A tryptophan near the end of the target chain, large and aromatic, is the most distinctive residue of this site on methylated-DNA--protein-cysteine methyltransferase, a DNA repair enzyme. An 89-residue minibinder faces the site with two helices.

Target sequence: MRWTVIDSPIDRLSVAVDESGVCGVHFGAVDGAGEVAEPEPMLAAAVEEVRAYFAGELTDFTVPLSVRRGSDFERAVWQQMSLIPYGEMRTYGEIAAAVGDPGAARAVGVACNRNPIPVIVPCHRIVGAGGKLVGFGGGLPRKRFLLELEARVALQRAWQ

Starting binder: SDLEWLRREKLKTVRKYRRFVREVRAFKGSLTPKQRERVREERRKFERAFRASKLLYRLLTDDDDDDDDFDDDFDDFFDEIFGDDDDDD

This is the structural model for those sequences.
Amino acid sequence: MRWTVIDSPIDRLSVAVDESGVCGVHFGAVDGAGEVAEPEPMLAAAVEEVRAYFAGELTDFTVPLSVRRGSDFERAVWQQMSLIPYGEMRTYGEIAAAVGDPGAARAVGVACNRNPIPVIVPCHRIVGAGGKLVGFGGGLPRKRFLLELEARVALQRAWQ
Amino acid sequence: SDLEWLRREKLKTVRKYRRFVREVRAFKGSLTPKQRERVREERRKFERAFRASKLLYRLLTDDDDDDDDFDDDFDDFFDEIFGDDDDDD
Repeated sequence: MRWTVIDSPIDRLSVAVDESGVCGVHFGAVDGAGEVAEPEPMLAAAVEEVRAYFAGELTDFTVPLSVRRGSDFERAVWQQMSLIPYGEMRTYGEIAAAVGDPGAARAVGVACNRNPIPVIVPCHRIVGAGGKLVGFGGGLPRKRFLLELEARVALQRAWQ
Repeated sequence: SDLEWLRREKLKTVRKYRRFVREVRAFKGSLTPKQRERVREERRKFERAFRASKLLYRLLTDDDDDDDDFDDDFDDFFDEIFGDDDDDD
């Protein structure tokens, strides 16, 4: 596992890869990490896509993911998150129903906060009833930014 | 400003929608199954655009109430076109 730190419109992000793919995104700089001057190909590709995403130029990540942890329920939630199209949202209850446990909206929220790869695995696209922003592991300002970015790009591209 | 930009994008979308409504009404009563599916596809594009506009307005203003009567007009039109597939009450 190797980390790099990059700048973004939502402050610094740390991105980690292993032999299989992207295994972590952290809001902020992880301790002892800095920007890697000559990143290996997997890390370079991940950084390139994250930067393109924040530039509004990328709507679908293609880098492979390496999810190394999580219960069966948590992994099912993270898989359903990844199916939410760019610029769209789902409620916690809709995700709970999709994983086969329609009463589990609160547990979906806990799973969202345990997402090891935020931004790329789009937990920010899960919202409360009526589109209300009720929680986010990186804080509501970051969630708001991600949703604003995606809504703006989606509106510009609605007819493409 | 961001809100001014959003208002302009909403106007573009509304103009496209109204042109689309006129085109569909020219075919009302004569739509083939393929034409009906095309109309459903265009509806989905409009739904995405309006959904994105509402979300962006809410995020830019912290205003929960986007009192845009266009959503009601939009749903009314498609109910008019596809209303028989709802129920009999």

All structures and binding outcomes here come from computation, not measurement. Each trial is compared with the parent sequence, the best design so far.

## Trial 1: Position 48

Q: Binder Arg48, on the second helix, grazes target Ala158. Should tryptophan in place of Arg48 go into affinity maturation?

A: No; it is predicted to undermine binding, and is dropped. The tryptophan cannot be placed reliably, so the cause is unclear.

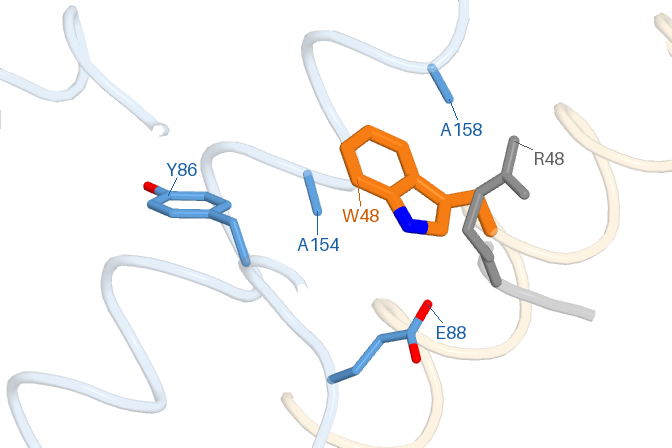
Tryptophan (orange) in place of binder Arg48 (gray), with target Tyr86, Glu88, Ala154 and Ala158 (blue). In every panel, a dashed line is a polar contact in that particular model; the text counts only contacts that most of the models share.

## Trial 2: Position 9

Q: Binder Glu9, on the first helix, rests against target Leu155. Might aspartate in its place make a weaker binder?

A: Not weaker, just equivalent in the prediction, so the parent sequence stays. The shorter side chain only brushes Leu155. Binder Trp5 loses contacts, while new ones form at target Ala158 and Trp159, perhaps compensating.

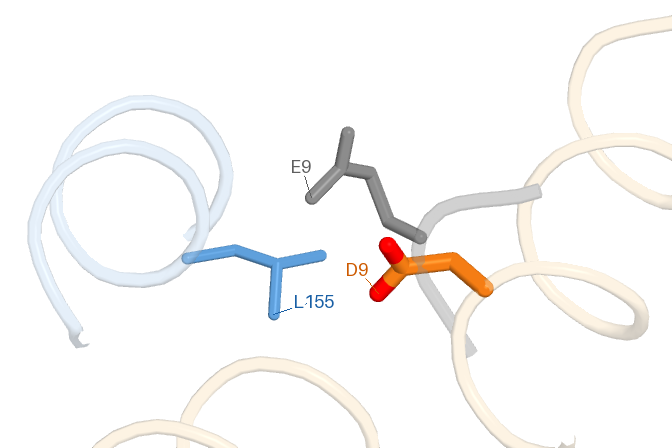
Aspartate in place of binder Glu9, with target Leu155.

## Trial 3: Position 46

Q: Binder Phe46, on the second helix, lies against target Trp159. True or false: tryptophan in place of Phe46 weakens binding.

A: False; predicted binding barely shifts, and Phe46 stays. The larger ring has no stable target contact, so the contacts leave this tolerance unexplained.

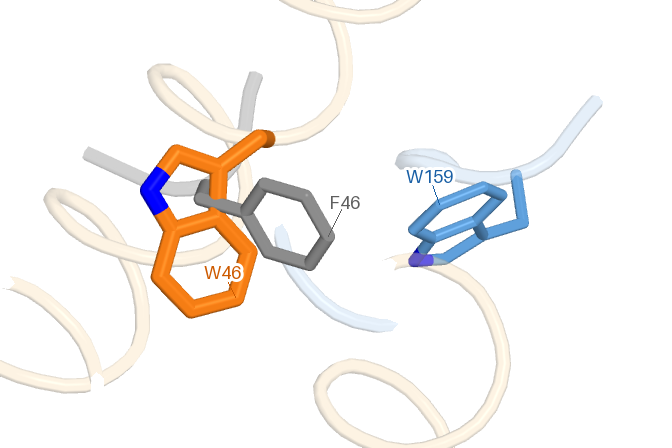
Tryptophan in place of binder Phe46, with target Trp159.

## Trial 4: Positions 2 and 58

Q: The binder's first-helix Asp2 forms a salt bridge with target Arg152, while its second-helix Arg58 touches target Gly131 and hydrogen-bonds to the Gly130 backbone. Should asparagine in place of Asp2 and glutamine in place of Arg58 advance?

A: Optional; computed binding seems unaffected, and neither is kept. The salt bridge disappears, but Gln58 hydrogen-bonds to both glycine backbones, possibly offsetting the loss.

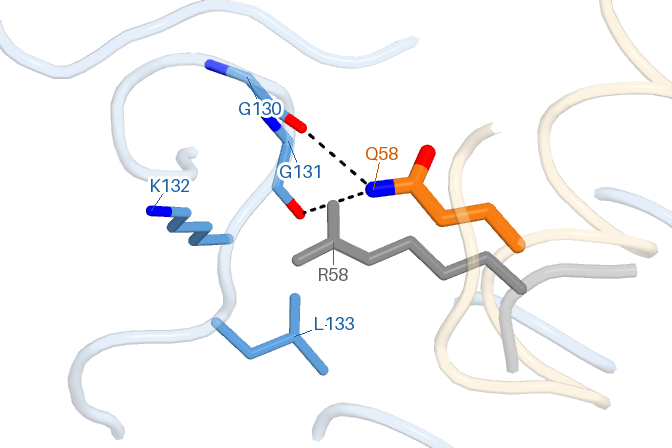
Glutamine in place of binder Arg58, with target Gly130, Gly131, Lys132 and Leu133.

## Trial 5: Position 60

Q: Binder Leu60, late in the second helix, just reaches target Glu148. Would isoleucine in its place weaken binding?

A: No, the two are modelled as equivalent, and the parent sequence stands. Isoleucine, the same size, makes similarly marginal contact.

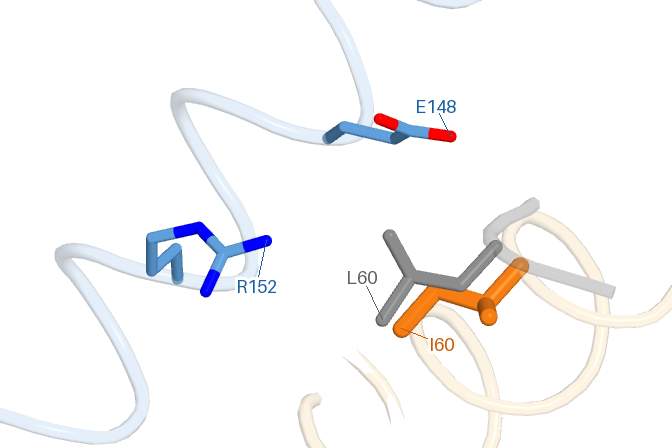
Isoleucine in place of binder Leu60, with target Glu148 and Arg152.

## Trial 6: Position 55

Q: Binder Leu55, on the second helix, nestles against target Met89 and Ala151. True or false: isoleucine in place of Leu55 weakens binding.

A: False; predicted binding strengthens, and Ile55 joins the parent sequence. It keeps both partners, while binder Arg51 gains contact with target Glu88. Branching nearer the backbone may fit this hydrophobic patch better.

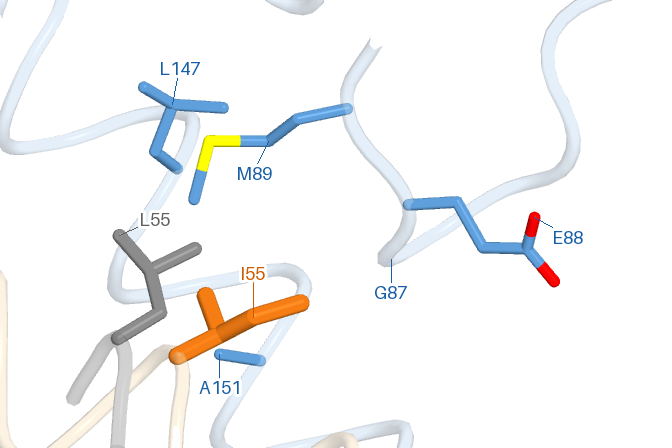
Isoleucine in place of binder Leu55, with target Glu88, Met89, Leu147 and Ala151.

## Trial 7: Positions 60 and 64

Q: Binder Leu60 skims target Glu148, and binder Asp64, in a loop, skims target Gly130. Should glutamine in place of each go forward?

A: Optional; modelled binding looks unchanged, and both are left out. Gln60 lightly touches target Arg144, Glu148 and Arg152, and Gln64 hydrogen-bonds to the Gly130 backbone. That bond may be worth little more than the bonds to water it replaces.

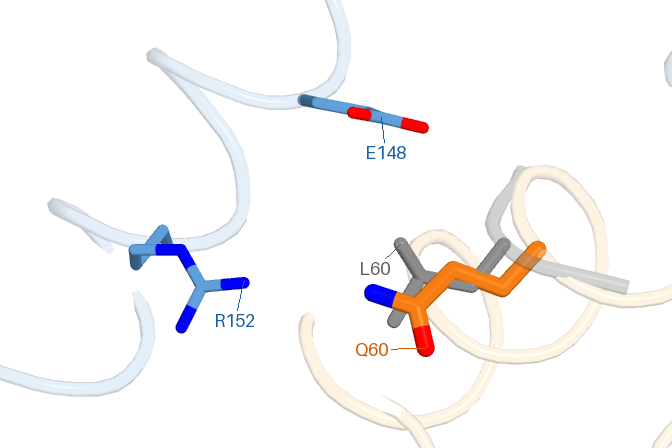
Glutamine in place of binder Leu60, with target Glu148 and Arg152.

## Trial 8: Position 45

Q: Binder Lys45, on the second helix, brushes target Ala158. Could you tell me whether arginine in its place weakens binding?

A: It is predicted to be equivalent, so the parent sequence is unchanged. Arg45 lies against target Trp159, as its flat, charged tip is suited to do, but this alone brings no clear gain.

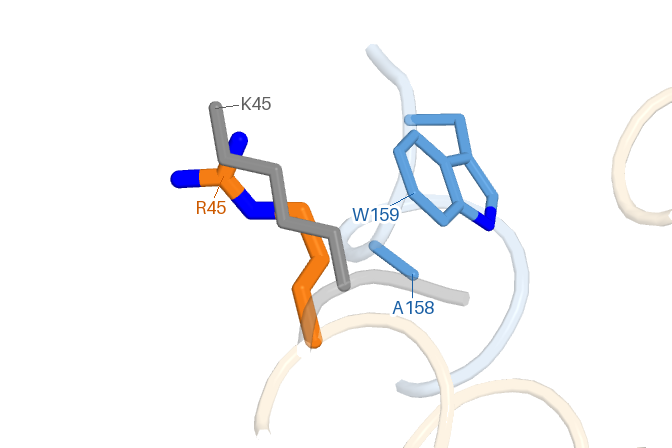
Arginine in place of binder Lys45, with target Ala158 and Trp159.

## Trial 9: Positions 13 and 45

Q: Binder Thr13, on the first helix, contacts target Trp159, and binder Lys45 grazes Ala158 beside it. True or false: leucine in place of Thr13, with arginine in place of Lys45, weakens binding.

A: False; the pair is predicted to bind more strongly, and both are kept. Both side chains meet Trp159, and binder Glu42 gains a hydrogen bond to it. Since Arg45 alone changes little, the more hydrophobic leucine probably makes the difference, by itself or with the arginine.

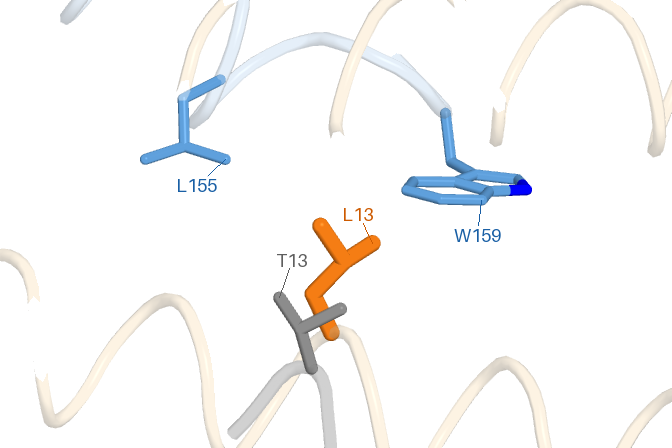
Leucine in place of binder Thr13, with target Leu155 and Trp159.

## Trial 10: Position 60

Q: Binder Leu60 still makes only glancing contact with target Glu148. Should phenylalanine in its place go into affinity maturation?

A: Yes; it is expected to boost binding and enters the parent sequence. The ring settles against Glu148, probably covering that side chain's carbons more fully than leucine, isoleucine or glutamine can.

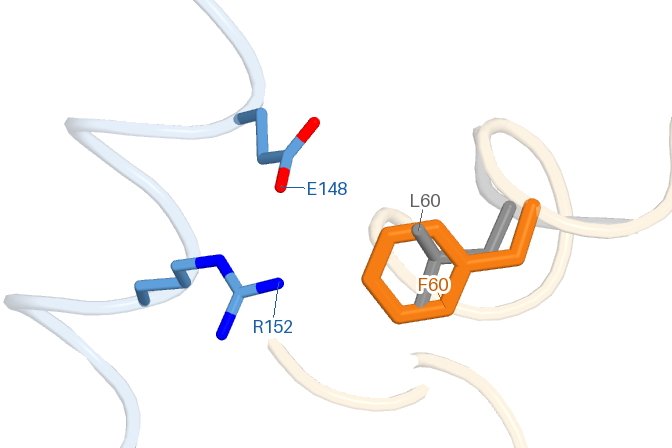
Phenylalanine in place of binder Leu60, with target Glu148 and Arg152.

## Trial 11: Positions 48 and 61

Q: On the binder's second helix, Arg48 grazes target Ala158 and Thr61 has no lasting target contact. Might glycine in place of Arg48 and glutamate in place of Thr61 make a weaker binder?

A: Yes, far weaker by prediction; both are discarded. Neither new residue holds the target, and binder Glu42, Arg45 and Ala49 lose contact with target Trp159. Glycine may loosen the helix, though this trial cannot separate the substitutions.

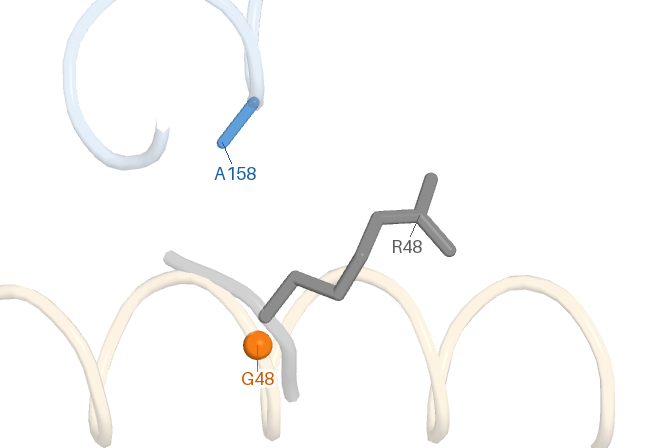
Glycine in place of binder Arg48, with target Ala158.

## Trial 12: Position 46

Q: Binder Phe46 sits against target Trp159. True or false: tyrosine in its place weakens binding.

A: True, predicted binding weakens, and Phe46 stays. Tyrosine loses the Trp159 contact, and binder Arg58 slips from target Gly131. The hydroxyl may fit poorly; lost contact alone is an incomplete explanation, since tryptophan loses it harmlessly in an earlier parent sequence.

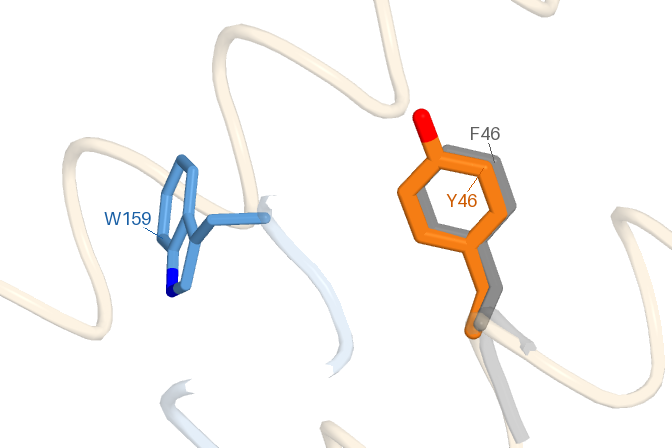
Tyrosine in place of binder Phe46, with target Trp159.

## Trial 13: Position 61

Q: Binder Thr61 has no consistent partner on the target. Should glutamate in its place advance on its own?

A: No; it lowers predicted binding and is dropped. Glu61 also lacks a partner, and binder Leu59 gains contact with target Arg144, so contacts do not explain the decline. The larger fall in trial 11 suggests that Gly48 adds harm.

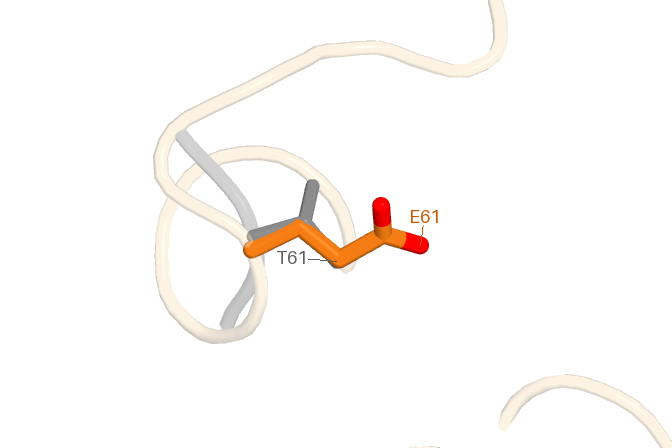
Glutamate in place of binder Thr61.

## Trial 14: Position 55

Q: Binder Ile55 touches target Met89 and Ala151. Would methionine in its place make a weaker binder?

A: Yes, weaker as modelled, so Ile55 remains. Methionine keeps both partners and also reaches target Leu147, but its flexibility may cost more than that reach earns.

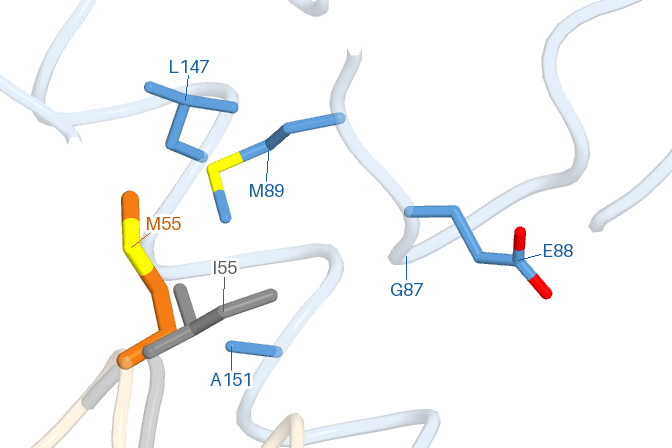
Methionine in place of binder Ile55, with target Met89, Leu147 and Ala151.

## Trial 15: Position 46

Q: The ring of binder Phe46 adjoins target Trp159. True or false: valine in place of Phe46 weakens binding.

A: True; predicted binding becomes far weaker, and valine is rejected. It makes no stable target contact, and binder Arg45 and Ala49 also lose Trp159, despite gains further along the helix. Valine may be too small to support this cluster as the aromatic residues do.

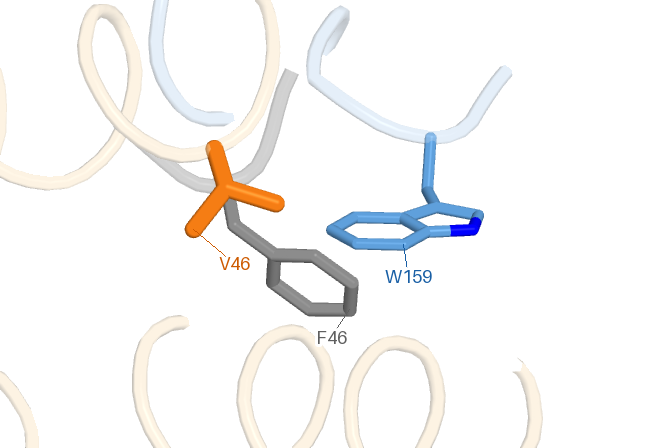
Valine in place of binder Phe46, with target Trp159.

## What the predictions favor

The best design carries Leu13, Arg45, Ile55 and Phe60. It is predicted to bind far better than the start, with a confidently modelled interface.

Final binder: SDLEWLRREKLKLVRKYRRFVREVRAFKGSLTPKQRERVREERRRFERAFRASKILYRLFTDDDDDDDDFDDDFDDFFDEIFGDDDDDD

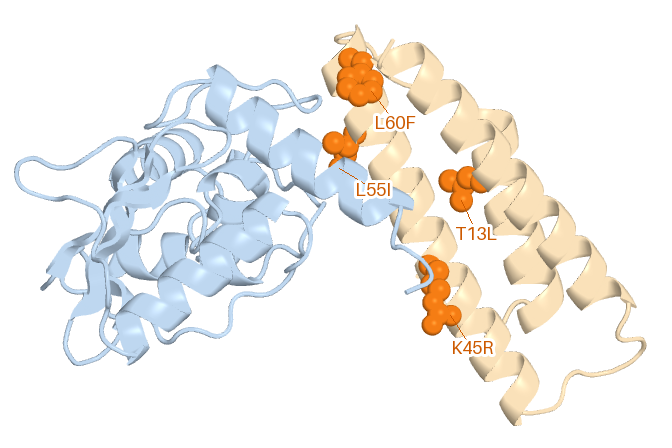
The final complex, with the target pale blue, the binder pale orange and the substituted side chains as orange spheres.

The predictions favor surrounding target Trp159 with hydrophobic Leu13, aromatic Phe46, long Arg45 and hydrogen-bonding Glu42 from the binder. They also favor branched Ile55 against target Met89 and Ala151, and the Phe60 ring against target Glu148. Binder Trp5, Ala52, Leu56 and Leu59 line the target helix, though no trial varies them.

Polar exchanges at the edges bring no computed gain. In the binder, the predictions disfavor valine or tyrosine at 46, methionine at 55, glutamate at 61, and tryptophan or probably glycine at 48. Positions 48 and 61 suggest that residues with little target contact can still matter.